The starting design is an 89-residue helical minibinder, modelled against a helix-turn-helix domain-containing protein from Desulfovibrionaceae.

Target sequence: MSTLGERIKLARGTDSQEAFSRILGIGKGSLGVYERNENLPNTDVILKICSKTGVRLEWLLTGAGPMCPQESCTPGMEEARGQAGPAEAPERPGAAAEKCPYCARLENRLEIRLDRLEEERRELSSENRRLWKENAELCERCAHYEERKRQRVMPLTGGKAGCVSR

Starting design: SSFLKSSSSYDYLSDPKSFELLSEKEQILFVQFVLDLINLKEDETVDSIVEKFKKRFEEIVDDKELQQAMIDVGLSMYDKYLENKKKNQ

In silico complex, binder last:
Amino acid sequence: MSTLGERIKLARGTDSQEAFSRILGIGKGSLGVYERNENLPNTDVILKICSKTGVRLEWLLTGAGPMCPQESCTPGMEEARGQAGPAEAPERPGAAAEKCPYCARLENRLEIRLDRLEEERRELSSENRRLWKENAELCERCAHYEERKRQRVMPLTGGKAGCVSR
Amino acid sequence: SSFLKSSSSYDYLSDPKSFELLSEKEQILFVQFVLDLINLKEDETVDSIVEKFKKRFEEIVDDKELQQAMIDVGLSMYDKYLENKKKNQ
């Protein structure tokens, strides 16, 4: 139905071309050219439009589907739960996710990513503790060396002072 | 380096919140793929674009399931583009 340029204009909404071009970090002339279909925006511009306006990438590129994300995968406050009333115990928190395979896949990806980040955090924390210990040991050895160096400059009497602390 | 290089479900590639989980390189590559599909030149076929981008996905995306998901979703978008274009003609 619409061209890419017309969809960019729709995504701009009520903002002026000048205001929107500043948000995108491009020239006002470039935005005008894109909206008139006189040139194709590059991938950076496409991604910025989606990022700044929240429109669906598929809609922007193809014209297919709704312009904005649907909230069908989020628990709605006005869903059938209100119709059923509070007579039944609430379902498990994941019941809505089980109704949407998209939400289930997203949860699985997020869990995998969280597990990897936790492992990396643990490894970094362990390395940080190891380096902290090594640094403390080195500082202690340096302090001991400085003490012995001062004793050499001021010679001690006899053999009784020849024993080095450490 | 990005923690988004690992495996994921392909279904969220079209959703802005889910798409943000991809690295910047992965996002750029996917958008380039779709743009090339919808702006096919006379000497190009869908198969030639898919072959070109399979190689590029393998170079940039570590996860084979994500590589295939990008192709599948991109082709699904192209099919919807064609269907939508027919309805308006």
């Amino acid at each position: 139905m619409s061209t890419l340029g017309e969809r960019i204009k729709l995504a701009r909404g009520t903002d002026s071309q000048e205001a929107f071009s500043r948000i995108l970090g491009i020239g006002k002339g470039s935005l005008g050219v894109y909206e008139r279909n006189e040139n194709l925006p590059n991938t950076d511009v496409i991604l910025k439009i989606c990022s700044k306006t929240g429109v669906r990438l598929e809609w922007l590129l193809t014209g297919a589907g709704p312009m904005c994300p649907q909230e069908s995968c989020t628990p709605g406050m006005e869903e059938a739960r209100g119709q059923a009333g509070p007579a039944e115990a609430p379902e498990r928190p994941g019941a809505a996710a089980e109704k949407c395979p998209y939400c289930a896949r997203l949860e699985n990806r997020l869990e995998i990513r969280l597990d990897r980040l936790e492992e990396e955090r643990r490894e970094l924390s362990s390395e940080n503790r190891r380096l902290w210990k090594e640094n403390a040991e080195l500082c202690e050895r340096c302090a001991h060396y400085e003490e012995r160096k001062r004793q050499r400059v001021m010679p001690l009497t006899g053999g009784k002072a020849g024993c080095v602390s450490r | 380096s990005s923690f988004l290089k690992s495996s994921s479900s392909y279904d969220y590639l079209s959703d802005p919140k889910s798409f943000e989980l991809l690295s910047e390189k992965e996002q750029i590559l996917f958008v380039q793929f779709v743009l090339d599909l919808i702006n096919l030149k006379e000497d190009e076929t869908v198969d030639s674009i898919v072959e070109k981008f399979k190689k590029r996905f393998e170079e940039i995306v570590d996860d084979k399931e994500l590589q295939q998901a990008m192709i599948d979703v991109g082709l699904s978008m192209y099919d919807k583009y064609l269907e939508n274009k027919k309805k308006n003609q």

The binder's third helix lays Phe30, Val31, Val34 and Leu35 across a largely nonpolar patch formed by target Thr43, Ile46, Leu47, Leu57 and Leu61, joined by Phe19 from its second helix. Its fifth helix runs past target Glu58, Thr62 and Ala64, while binder Tyr12 and Leu21 reach another target helix bearing Tyr102, Leu106 and Leu110. All structures and binding outcomes here are computed, and none has been measured. Each variant is compared with the parent sequence, the best design up to that point.

## Phe3Trp + Val31Leu

The predicted affinity of Phe3Trp + Val31Leu falls far below that of the parent sequence. Neither loop residue at position 3 holds a contact. Leu31 meets the same target residues as valine (Thr43, Ile46, Leu47 and Leu57), but neighbouring binder Phe30 loses target Leu57. The longer side chain may crowd the patch, although the two changes are not tested separately.

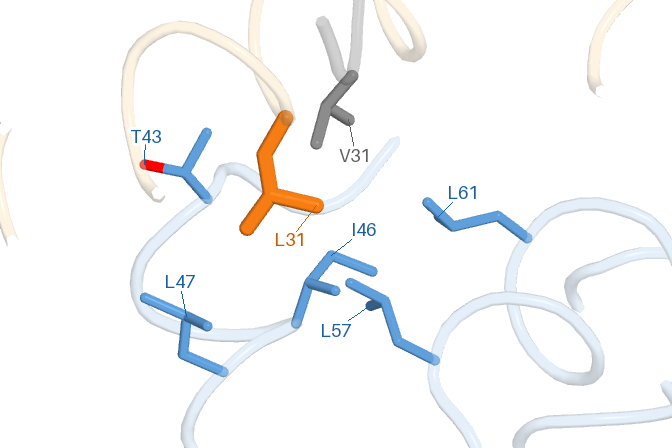
Val31Leu beside target Ile46, Leu47 and Leu57, with the old side chain gray, the new one orange and target residues blue. Each close-up shows one of several predicted models, with close polar atoms joined by dashes; the discussion ignores those that don't recur across predictions.

## Ser14Ile

Ser14Ile is expected to leave the strength of the complex essentially unchanged. Isoleucine, in the first helix, rests against target Glu58 as serine does. Binder Met77 gains target Leu61 while binder Lys80 loses its packing against Glu58, and these effects may cancel.

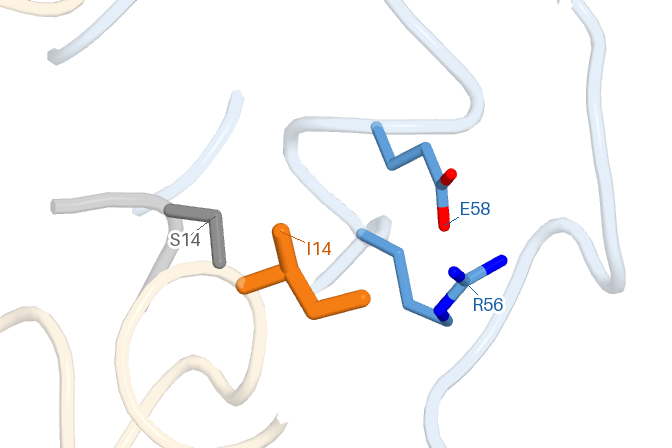
Ser14Ile with target Arg56 and Glu58.

## Ser6Ala

Ser6Ala is predicted to be neutral for binding. This loop position makes no lasting contact with the target, so removing its hydroxyl plausibly costs nothing.

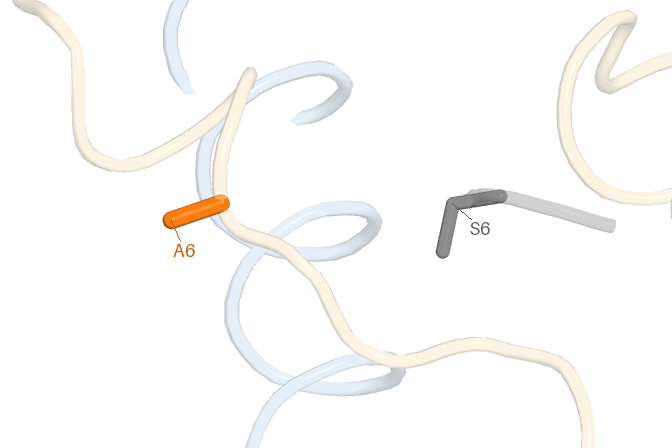
Ser6Ala, with the old binder overlaid on the new pose and no target residue near enough to draw.

## Leu22Pro + Asn84Ile

All told, the Leu22Pro + Asn84Ile variant binds more weakly in the model. Loop residue 22 trades a glancing contact with target Arg109 for packing against Tyr102, and Ile84, in the fifth helix, settles against target Met1 and Ala64, which asparagine only grazes. However, the binder moves, and its Phe19 leaves target Leu47 while gaining Leu106. Proline's backbone constraint could drive this rearrangement, but either change may be responsible.

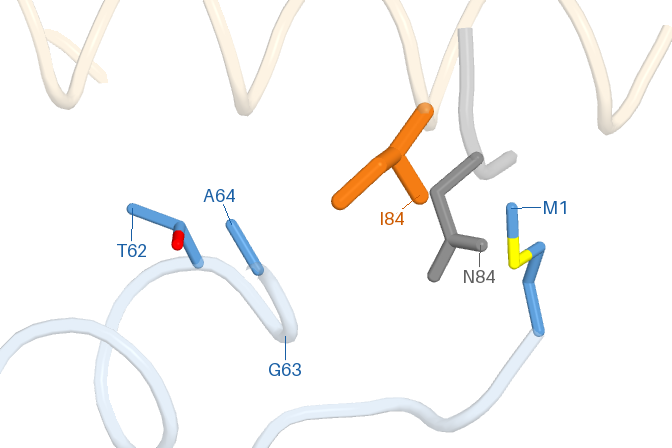
Asn84Ile with target Met1, Thr62 and Ala64.

## Leu35Trp

Leu35Trp is predicted to leave the binder less able to bind. Leucine touches target Thr43, whereas tryptophan reaches target Leu4, Leu40, Ile46 and Leu61 and hydrogen-bonds to the backbone of Pro41. These richer contacts do not explain the decline, though fitting so large a ring may carry a steric cost.

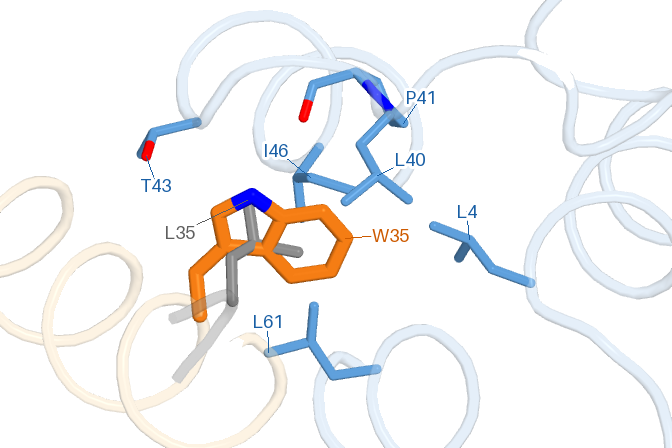
Leu35Trp among target Leu4, Leu40, Pro41, Ile46 and Leu61.

## Asp11Glu

With Asp11Glu, predicted affinity shows no real departure from the parent sequence. The change keeps the negative charge at a first-helix position that does not engage the target. Adjacent binder Tyr12 loses target Tyr102 without evident penalty, suggesting that this contact is dispensable.

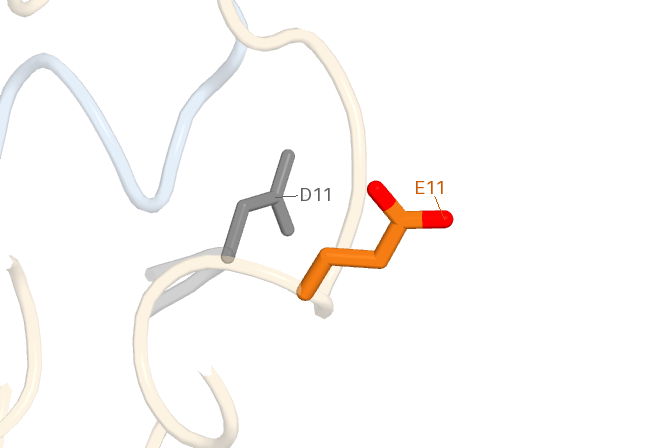
Asp11Glu, with the old binder superposed on the new pose and no target residue within drawing range.

## Ser18Asn + Asn84Ser

Ser18Asn + Asn84Ser is expected to weaken the complex. In the second helix, Ser18 brushes target Tyr102 and Leu106, and asparagine keeps neither contact. The shorter Ser84 still grazes target Met1 and Thr62 but no longer Gly63 or Ala64. Losing these light contacts may matter, though the cost cannot be assigned to either change.

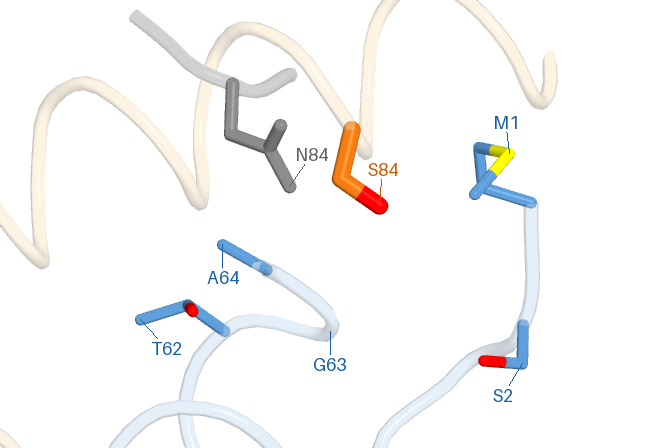
Asn84Ser near target Met1, Thr62, Gly63 and Ala64.

## Leu4Asp

Leu4Asp is computed to be neutral for binding. Neither side chain at this binder loop position holds on to the target, which probably explains why a charge can replace a hydrophobic group.

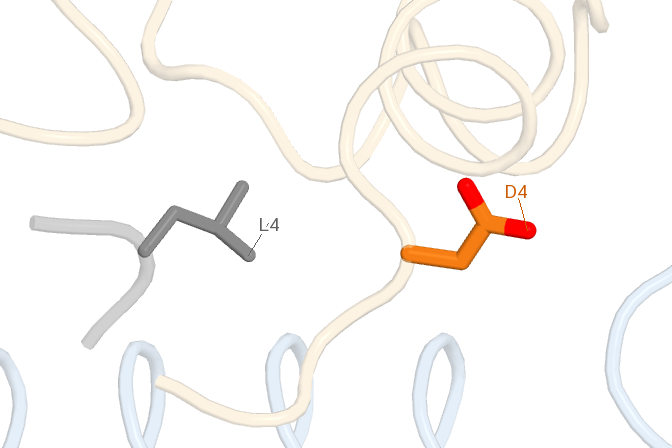
Leu4Asp, with the old binder laid over the new pose and no target residue close enough to show.

## Ser9Ile + Gln32Tyr

Overall, the Ser9Ile + Gln32Tyr variant is predicted to bind far more weakly. Loop residue 9, previously free, now meets target Tyr102, which binder Tyr12 loses as the binder repositions. Tyr32 keeps glutamine's contact with target Thr43. Either a competing hydrophobic contact or extra bulk on the third helix could disturb the fit.

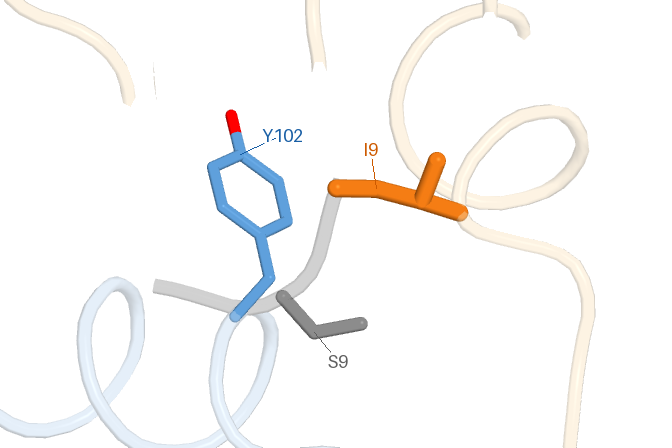
Ser9Ile beside target Tyr102, with the old binder overlaid on the new pose.

## Ser14Leu

The Ser14Leu variant is predicted to be better able to bind, and it becomes the parent sequence. Leucine lies against target Glu58, and binder Met77 gains target Leu61, while binder Leu21 and Lys80 lose their packing against target Leu110 and Glu58, respectively. Isoleucine gives very similar contacts without the benefit, so hydrophobicity alone is no explanation. Leucine, branching farther from the backbone, may better suit the helix or the aliphatic stem of Glu58.

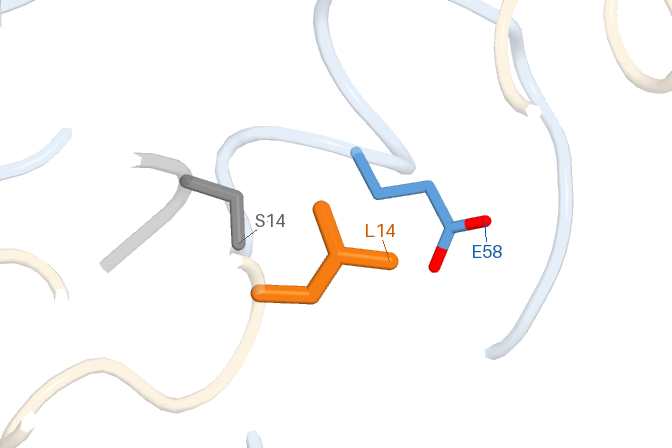
Ser14Leu next to target Glu58.

## Phe19Tyr

Predicted affinity for Phe19Tyr declines from that of the new parent sequence. The ring still meets target Leu47 and Leu57, but the binder sits differently. The added hydroxyl is probably poorly accommodated on this nonpolar surface, since burying a polar group without a partner is costly.

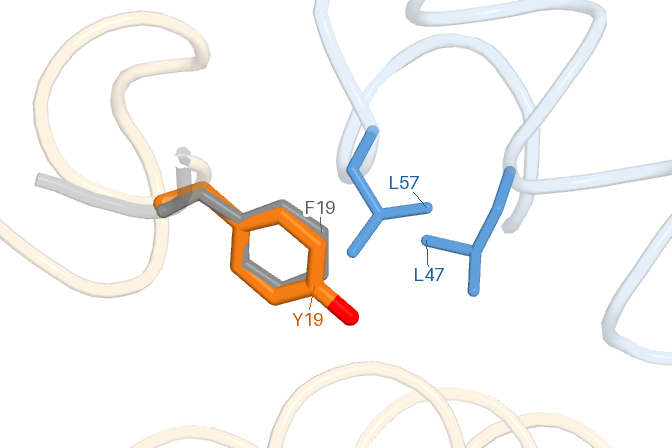
Phe19Tyr with target Leu47 and Leu57, the old binder superposed on the new pose.

## Leu4Met

Leu4Met is expected to leave the complex about as strong as before. Methionine, like leucine and aspartate, forms no persistent contact from this binder loop, consistent with a tolerant position.

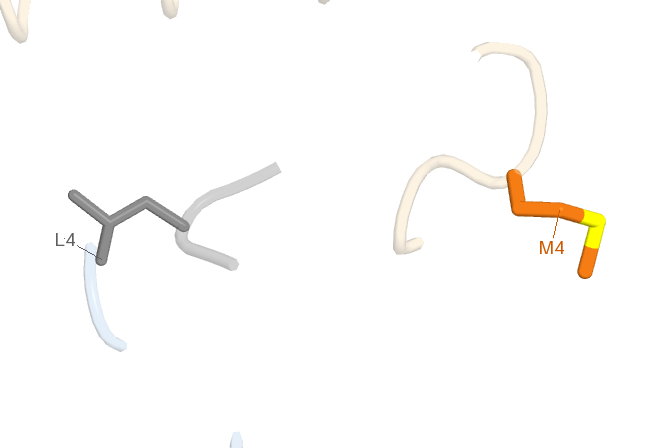
Leu4Met, with the old binder overlaid on the new pose and no target residue nearby to draw.

## Asp62Glu + Lys80Tyr

Asp62Glu + Lys80Tyr is predicted to be strongly unfavorable for binding. In the parent sequence, binder loop residue Asp62 forms salt bridges with target Arg109 and Arg116, and glutamate loses them despite its identical charge. Tyr80 retains target Ala64 but cannot reproduce lysine's salt bridge with Glu58. Lost charge pairing is a likely cause, with each site's share unknown.

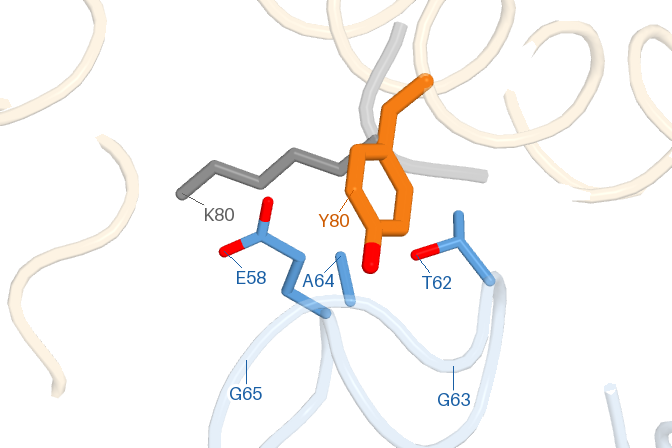
Lys80Tyr with target Glu58, Thr62 and Ala64.

## Lys17Ser + Gln27Ser

On balance, the Lys17Ser + Gln27Ser variant binds more weakly in the prediction. Position 17, in the second helix, has no stable contact before or after. Ser27, in the third, sits against target Leu47, which glutamine only skims in this parent, and the binder's placement alters. The contacts offer no clear explanation, although serine's low helix propensity could matter at either site.

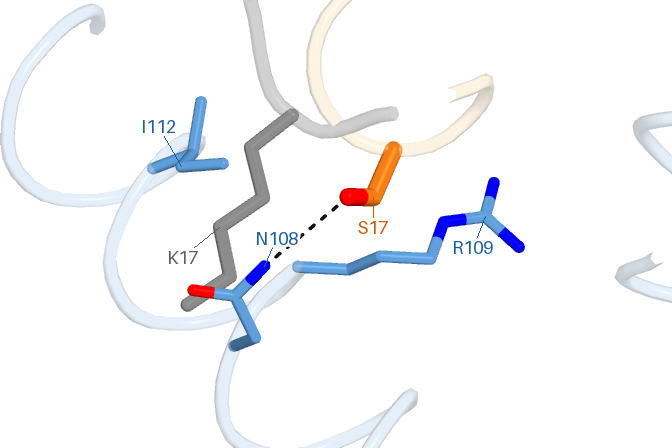
Lys17Ser with target Asn108, Arg109 and Ile112, the old binder laid over the new pose.

## Phe19Met

Phe19Met is expected to leave the binder less able to hold the target. Methionine keeps target Leu57 but loses Leu47. The binder moves, and new contacts with target Tyr102, Cys103 and Leu110 evidently do not compensate. Taken with the tyrosine result, this suggests that the site prefers a rigid, wholly nonpolar ring.

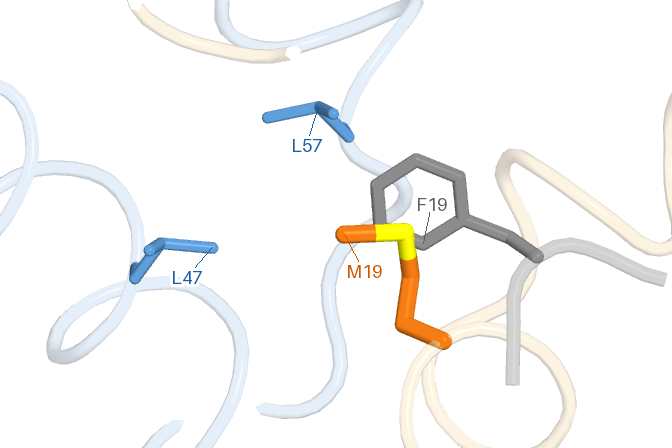
Phe19Met beside target Leu47 and Leu57.

## Ile28Lys + Lys52Arg

The predicted affinity of Ile28Lys + Lys52Arg improves on the parent sequence, and both changes are kept. On the third helix, Ile28 only grazes target Thr43, Asp44 and Leu47, whereas lysine lies along Thr43 and forms a salt bridge with Asp44. Position 52, in the fourth helix, stays clear of the target. The new charge pair is the likelier source of the gain, though no variant isolates it.

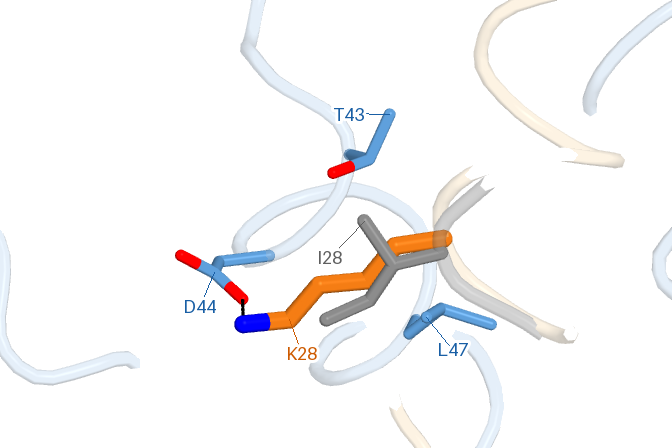
Ile28Lys with target Thr43, Asp44 and Leu47.

## The final design and the target's preferences

The best design carries Ser14Leu + Ile28Lys + Lys52Arg. It is predicted to bind far better than the starting design, with a confidently modelled interface.

Final design: SSFLKSSSSYDYLLDPKSFELLSEKEQKLFVQFVLDLINLKEDETVDSIVERFKKRFEEIVDDKELQQAMIDVGLSMYDKYLENKKKNQ

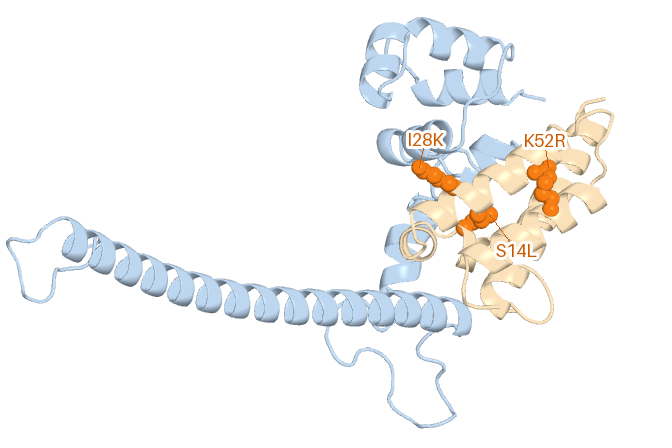
The final complex, with the target pale blue, the binder pale orange and side chains that differ from the start as orange spheres.

The predictions favor a nonpolar core in which binder Phe19, Phe30, Val31, Val34 and Leu35 cover target Ile46, Leu47, Leu57 and Leu61, supported by binder Met77. Phenylalanine is preferred to tyrosine or methionine at 19, and leucine to tryptophan at 35. Leucine is also the best residue tried at 14, against target Glu58.

Around this core, the models favor complementary charge. Binder Lys28 pairs with target Asp44, and binder Glu26, Asp62, Asp63 and Glu65 face the basic stretch of target Arg105, Arg109 and Arg113. Binder Glu24 remains near the like-charged target Asp44, an untested mismatch. Binder positions 4, 6 and 11 tolerate the changes tried.

The predictions argue against adding bulk simply to gain contacts. More tentatively, since the evidence comes from paired changes, they discourage enlarging binder Val31 or Gln32, placing proline at 22, and replacing Asp62 or Lys80.